# Nanobody variants against a Legionella dehydratase

A tryptophan projects from a largely hydrophobic helical surface on the target, the putative pterin-4-alpha-carbinolamine dehydratase of Legionella pneumophila. The binder is a 123-residue nanobody modelled against this surface. All structures and binding effects here are calculated, and only experiments could confirm them.

Target sequence: MTSDLSSKHCESCEGIGAALNSEQIKNLLPQLNTKWEVTEDNRIIKRAFSFKNFYETMAFVNAIAWIANIENHHPDLEVGYNYCRVHFMTHALNGLTHNDFICAAKIDKLLVD

Starting nanobody: EVQLLESGGGEVQPGGSLRLSCAASGFISSTDVLSWYRQAPGKQREWVSVIFFNGGTLYAESVKGRFTISRDNAKNTLYLQMSSLRAEDTAVYYCAKFTVFGIARAALFEIYWGQGTLVTVKP

Co-folded model of the target and the binder:
């Protein structure tokens, strides 16, 4: 899906009033790759990635780390030999914000199809 | 030790083009994240563009559509093709290598910076 999310920048948590509601999430989720899932009662988006080997897995982790550093918004990661599971949540609001979707959209750009 | 050396800067008229190069001496993994940053006088250094391990790219909104990042792994060189240059593009441009080497709640990383190359877009 065409998305302008990847061109946006994350805002500080202090500038965000409230977590996204169900309708907002419904409108944002289709702008991400279809493999992103909303879980934990609309508080988390997650996606699992698989790789050929540890080298490719860590290259992906490096790219995510760069995005998180630039945006100052960080995922929770589970990393193994050939996989990386990415979870986004805005912990300060115990839920999802545009920041979570912006970062997910940037991660989608790492995987050019 | 990795050393990054930028070149290709100079003076150009508005609307002009320049191609910046960043040659790396020493080891650069194809999995490293390579990027361009710039610092205008009196401003903080800001990222401009990044190229990832699989060729994916991102651009700052202010340069999107005008700048193109690329890399040549055989030559160990990163490029930034700049076009439609504007006065606000005047800055020292830096290439950078970003590497993660540890895991914590926030990733442990290092950024290796080049020396910089000056781009001046005349008024």

Numbering is sequential along each chain and follows no antibody scheme. At the start, the target's tryptophan, Trp66, is surrounded by binder Val33, Trp47, Val50, Phe52 and Phe98. Each step edits the incumbent, the best nanobody so far, and is judged against it.

## 1. Ser30Phe, Val100Asp and Phe109Thr

Together these edits leave predicted binding about the same. In CDR1, position 30 trades a hydrogen bond to target Tyr55 for packing against Glu56 and Ala59. In CDR3, positions 100 and 109 let go of target Asn62 and Asn69, respectively. Gains may offset losses, and the starting design remains the incumbent.

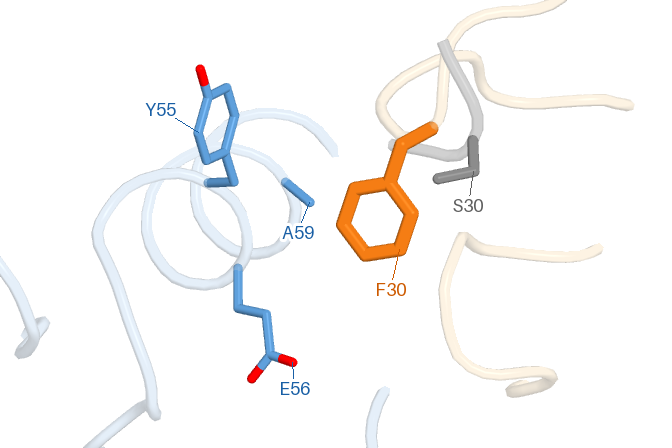
Ser30Phe beside target Tyr55, Glu56 and Ala59, with the old side chain gray, the new one orange and target residues blue. The close-ups each come from a single predicted structure, whose polar contacts are dashed; the discussion ignores those that don't recur across predictions.

## 2. Thr31Tyr and Leu58Thr

This pair is predicted to weaken binding and is dropped. Beforehand, Thr31 in CDR1 rests against target Tyr55 and Ala59, while Leu58 in CDR2 has no consistent partner. The variant cannot be placed reliably on the target, so contacts do not show which edit is responsible.

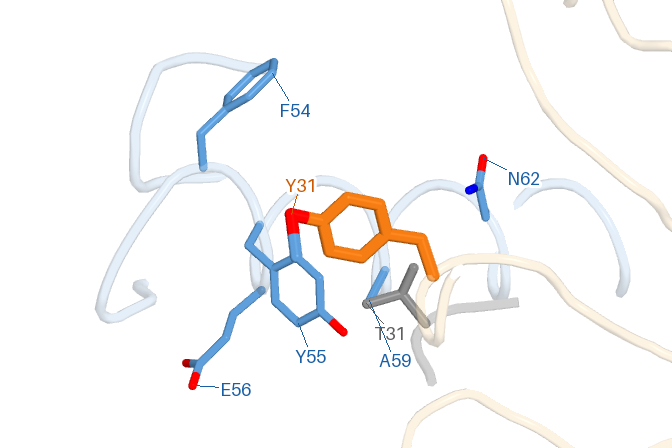
Thr31Tyr with target Phe54, Tyr55, Glu56, Ala59 and Asn62.

## 3. Ala107Phe and Phe109Pro

These CDR3 edits are predicted to be harmless but bring no gain, and neither is kept. Ala107 only brushes target Ala65, and the much larger phenylalanine only brushes target Val61. Proline at 109 gives up the contact with target Asn69, again suggesting that the original ring there is dispensable.

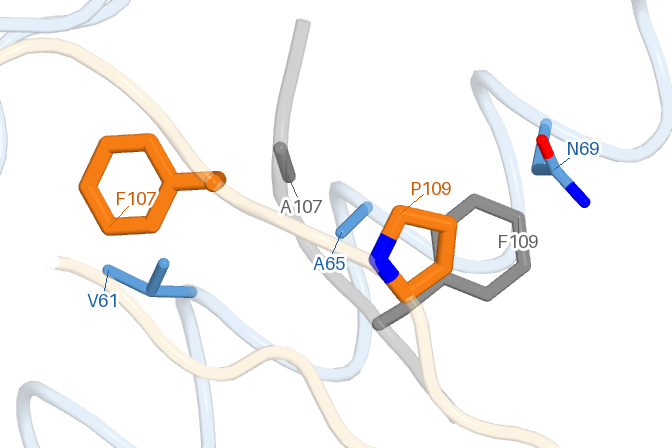
Ala107Phe and Phe109Pro with target Val61, Ala65 and Asn69.

## 4. Thr31Val, Val33Gln and Phe52Ile

Predicted binding is weaker with this trio, so the incumbent stands. In it, Thr31 meets target Tyr55 and Ala59, Val33 lies against target Asn62 and Trp66, and Phe52 in CDR2 sits among target Ala63, Trp66, Ile67 and Leu110. Removing that ring or adding a longer polar neighbour could disturb the hydrophobic centre, but the variant's placement is too uncertain to tell.

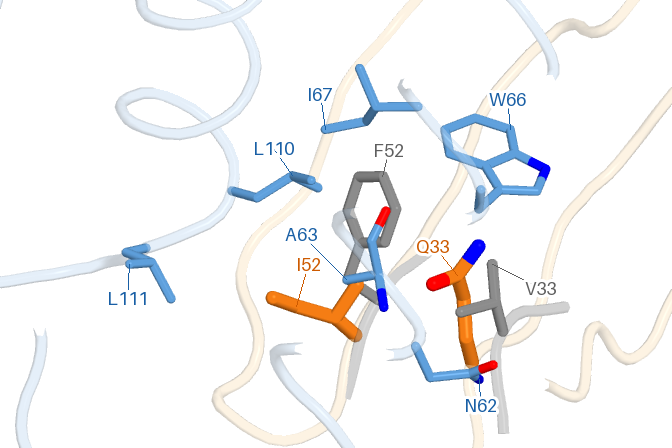
Phe52Ile and Val33Gln with target Asn62, Ala63, Trp66, Ile67 and Leu110.

## 5. Thr31Phe and Phe109Ser

The pair makes little difference to predicted binding and is not adopted. Phe31 keeps threonine's partners, target Tyr55 and Ala59, and adds Met58. Meanwhile, Ser109 loses target Asn69, and binder Val33 and Val100 lose target Asn62. Since a ring fits at 31 here, bulk alone is an unlikely explanation for step 2.

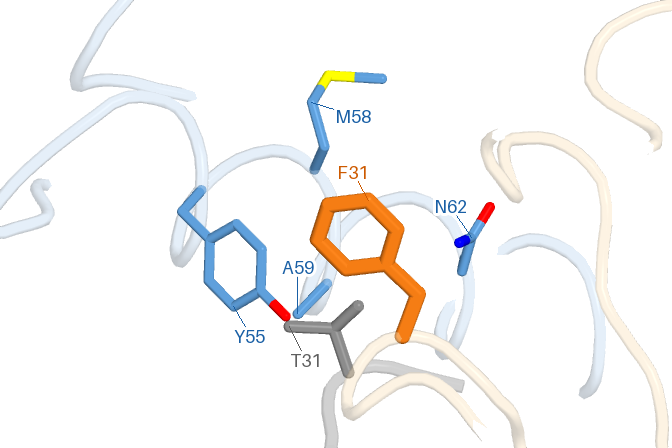
Thr31Phe with target Tyr55, Met58, Ala59 and Asn62.

## 6. Ile111Tyr

This single edit is predicted to strengthen binding and gives a new incumbent. Isoleucine at this late CDR3 position has no lasting contact, whereas tyrosine lightly touches target Trp66 and Asn69. A longer side chain with a polar tip plausibly suits those aromatic and amide neighbours, though such faint contact explains the gain only partly.

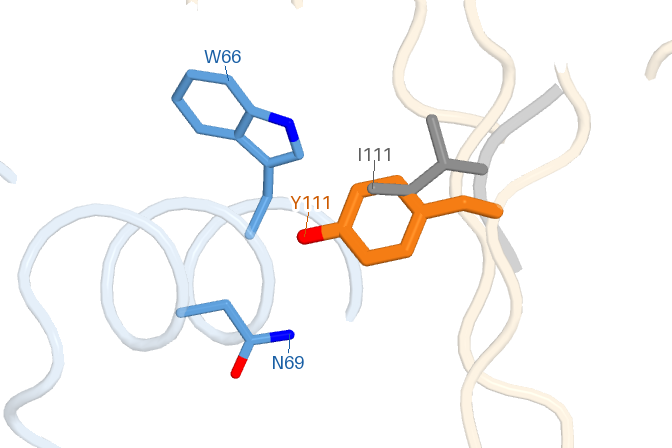
Ile111Tyr with target Trp66 and Asn69.

## 7. Gly56Lys, Ala107Leu and Phe109Pro

The combination is predicted to be helpful, and all three edits carry forward. Where glycine offers no contact, Lys56 in CDR2 lies against target Leu110 and hydrogen-bonds to the backbone of target Lys109 and Val112. Lysine's hydrocarbon stem and terminal amine are suited to this double role.

In CDR3, Leu107 grazes target Val79, and Pro109 retains only a light touch on target Asn69. Binder Thr99 and Tyr111 gain hydrogen bonds to target Asn62 and Asn69, respectively. No single edit can take the credit.

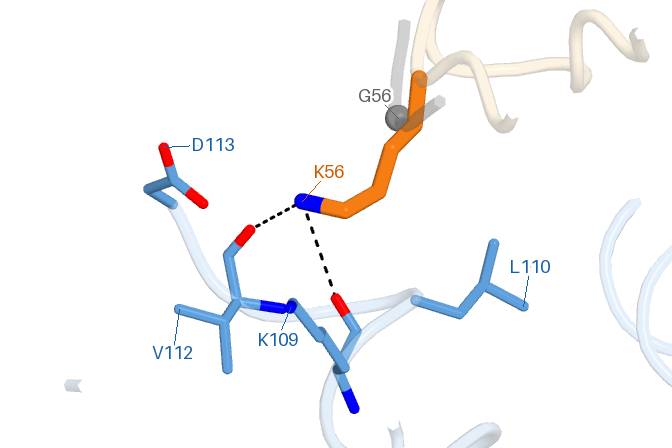
Gly56Lys with target Lys109, Leu110, Val112 and Asp113.

## 8. Ala104Gly and Tyr111Gln

Predicted binding is essentially unchanged, and the incumbent stays. Position 104 in CDR3 engages the target in neither form. Gln111 loses tyrosine's hydrogen bond to target Asn69 and merely skims Trp66, so that bond appears not to be essential.

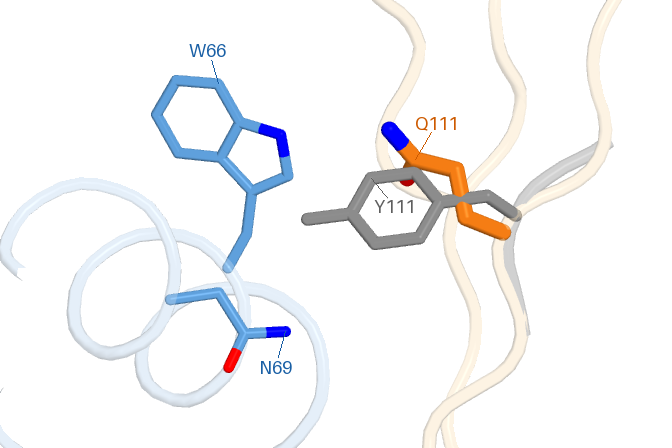
Tyr111Gln with target Trp66 and Asn69.

## 9. Asn54Leu and Tyr111Gln

These edits are predicted to weaken binding greatly and are discarded. Asn54 in CDR2 hydrogen-bonds to the backbone of target Leu110, whereas leucine, lacking the side-chain amide, finds no stable contact. Gln111 again loses the bond to target Asn69. Because Tyr111Gln is tolerated in step 8, Asn54Leu is the likelier cause.

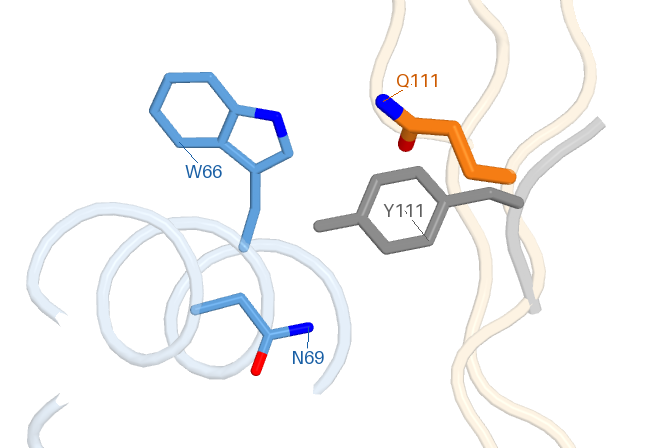
Tyr111Gln in this variant, with target Trp66 and Asn69.

## 10. Ser30Pro and Gly102Leu

Predicted binding is stronger, and both edits join the incumbent. Leu102 in CDR3 reaches target Phe54, adding hydrophobic contact where glycine has none, although binder Thr99 loses its hydrogen bond to target Asn62. Position 30 has no steady partner before or after. The leucine offers the more visible explanation, but proline could also contribute by stiffening CDR1.

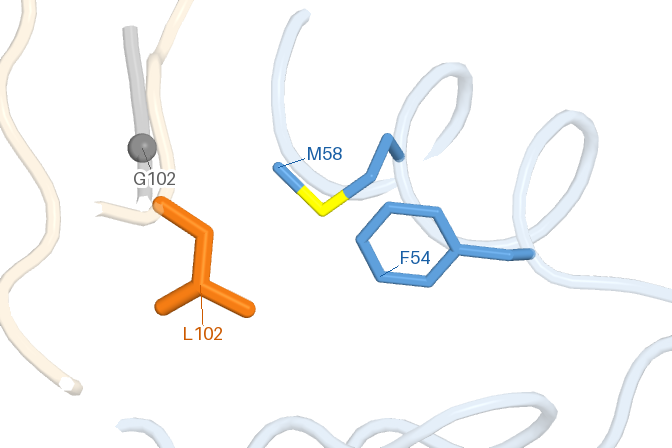
Gly102Leu with target Phe54 and Met58.

## 11. Val100Phe

This edit alone is predicted to be very harmful, so valine stays. Val100 nestles against target Met58 and Val61, with a backbone hydrogen bond to Asn62. Phenylalanine keeps that bond but shifts its packing to target Val61 and Ala65. Binder Leu102 moves from target Phe54 to Met58, and binder Leu107 loses target Leu77 and Val79. The ring probably pushes the surrounding CDR3 loop out of position.

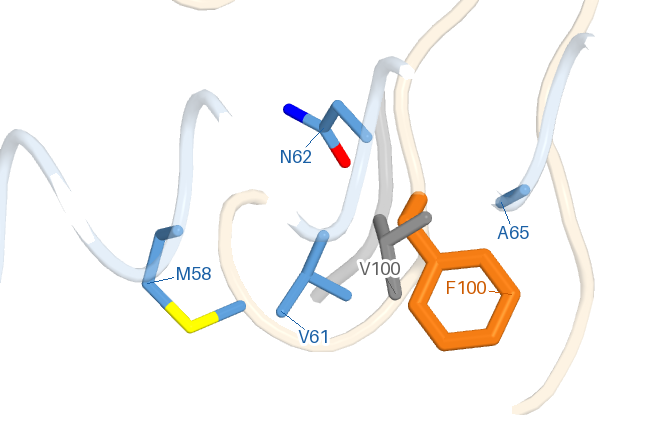
Val100Phe with target Met58, Val61, Asn62 and Ala65.

## 12. Thr31Leu and Lys56Leu

With these two leucines, predicted binding is far weaker, and neither is kept. Leu31 preserves threonine's contacts with target Tyr55, Ala59 and Asn62. Leu56 still touches target Leu110 but cannot replace lysine's hydrogen bond to the Val112 backbone. That loss is a plausible cause, though the edits are not separated and CDR3 also loses packing against target Met58 and Val79.

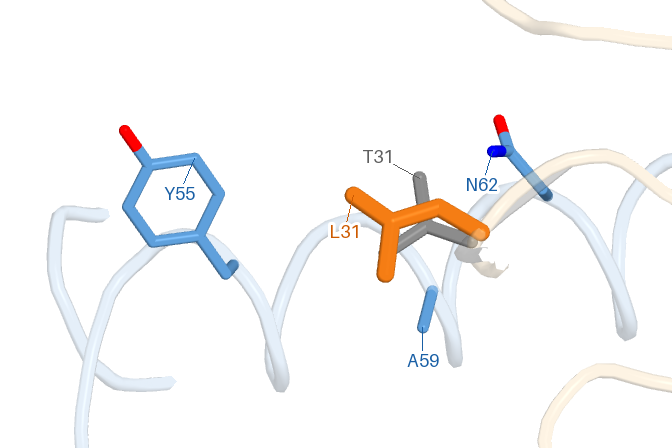
Thr31Leu with target Tyr55, Ala59 and Asn62.

## 13. Val50Phe, Phe52Leu and Leu107Val

This set is predicted to weaken binding sharply and is rejected. In the incumbent, Val50 and Phe52 both meet target Trp66, while Leu107 covers target Leu77 and Val79. The variant has no trustworthy binding geometry to compare. All three replacements remain hydrophobic, which suggests that size and shape matter at one or more of these positions.

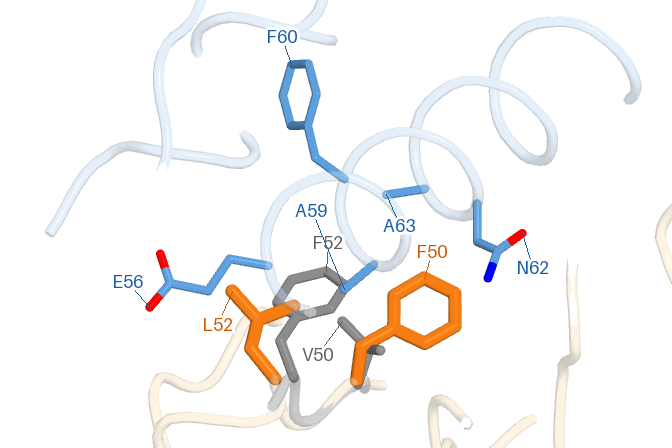
Phe52Leu and Val50Phe, with the old binder laid onto the new pose, beside target Glu56, Ala59, Phe60, Asn62 and Ala63.

## 14. Val50Tyr, Phe53Ile and Lys56Phe

These CDR2 edits are predicted to be strongly harmful, and the incumbent holds. They enlarge the residue beside target Trp66, remove the ring lying over target Ala59 and Ala63, and replace the lysine that bonds to target Val112. Any of these could matter, and the modelled complex is too uncertain to distinguish them.

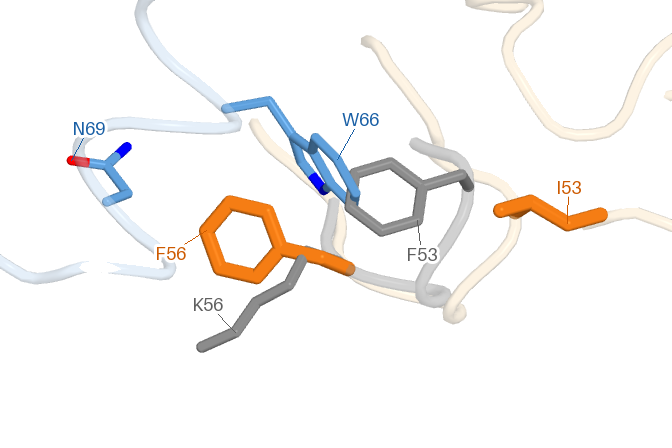
Lys56Phe and Phe53Ile, with the old binder laid onto the new pose, beside target Trp66 and Asn69.

## 15. Gly55Asn, Lys56Ile and Thr99Ser

Predicted binding is weaker, and the edits are set aside. Position 55 still has no regular partner, and position 99 still just grazes target Asn62. Like leucine in step 12, Ile56 keeps contact with target Leu110 but loses the bond to Val112, reinforcing the inference that packing alone is insufficient there. Binder Val100 and Leu102 also lose their hydrophobic contacts, which may contribute.

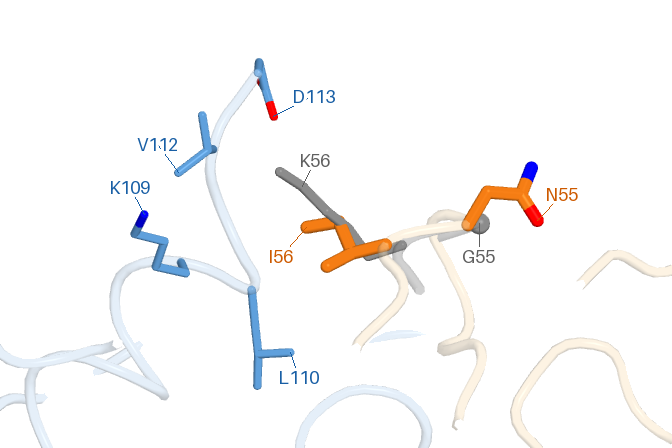
Lys56Ile and Gly55Asn with target Lys109, Leu110, Val112 and Asp113.

## 16. Phe53Met and Thr99Ile

The pair is predicted to be harmful and is not carried forward. Phe53 covers target Ala59 and Ala63, whereas methionine shifts to Glu56 and Ala59. Position 99 stays in marginal contact with target Asn62. Elsewhere, binder Phe52 loses target Ile67, and binder Val100 loses target Met58. A flat ring may fit over the small alanines better than a flexible chain, though Thr99Ile could share the blame.

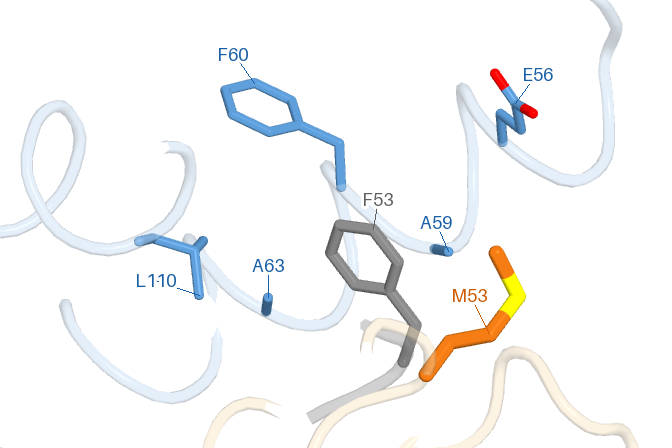
Phe53Met with target Glu56, Ala59, Phe60, Ala63 and Leu110.

## The best design and what the target favors

The best design is the incumbent from step 10, carrying Ser30Pro, Gly56Lys, Gly102Leu, Ala107Leu, Phe109Pro and Ile111Tyr. Its predicted binding is far stronger than that of the start, and its interface is modelled with confidence.

Final nanobody: EVQLLESGGGEVQPGGSLRLSCAASGFISPTDVLSWYRQAPGKQREWVSVIFFNGKTLYAESVKGRFTISRDNAKNTLYLQMSSLRAEDTAVYYCAKFTVFLIARALLPEYYWGQGTLVTVKP

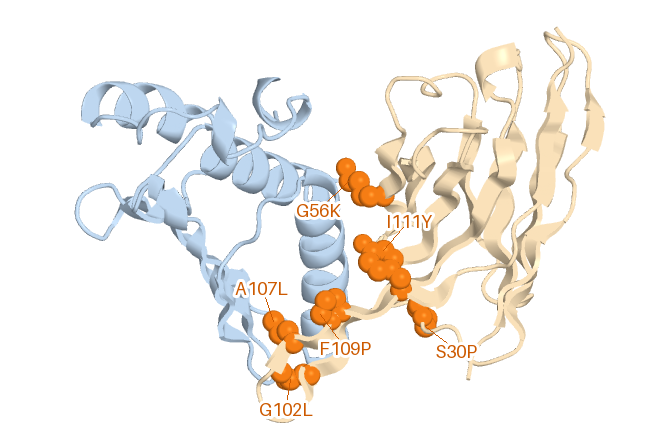
The whole final complex, with the target pale blue, the binder pale orange and side chains that differ from the start as orange spheres.

The predictions favor a hydrophobic enclosure for target Trp66, built from compact binder Val33 and Val50 and aromatic Trp47, Phe52 and Phe98, with a hydrogen bond from framework Tyr37. Nearby, they favor a ring at binder position 53 over target Ala59 and Ala63.

Near the target's C-terminus, the preference is for side chains that can hydrogen-bond to backbone: binder Asn54 to target Leu110, and binder Lys56 to target Val112. In CDR3, the favored arrangement has a compact Val100 against target Met58 and Val61, Leu102 against target Phe54, and Leu107 against target Leu77 and Val79. Tyrosine is preferred to isoleucine at binder position 111, where glutamine also appears acceptable, and binder positions 30 and 109 tolerate varied side chains.

The predictions argue against a bulky ring at binder position 100 and, from combined edits, against purely hydrophobic residues at 54 or 56. They also caution against enlarging Val50 or removing the rings of Phe52 and Phe53, although none of those changes is tested alone.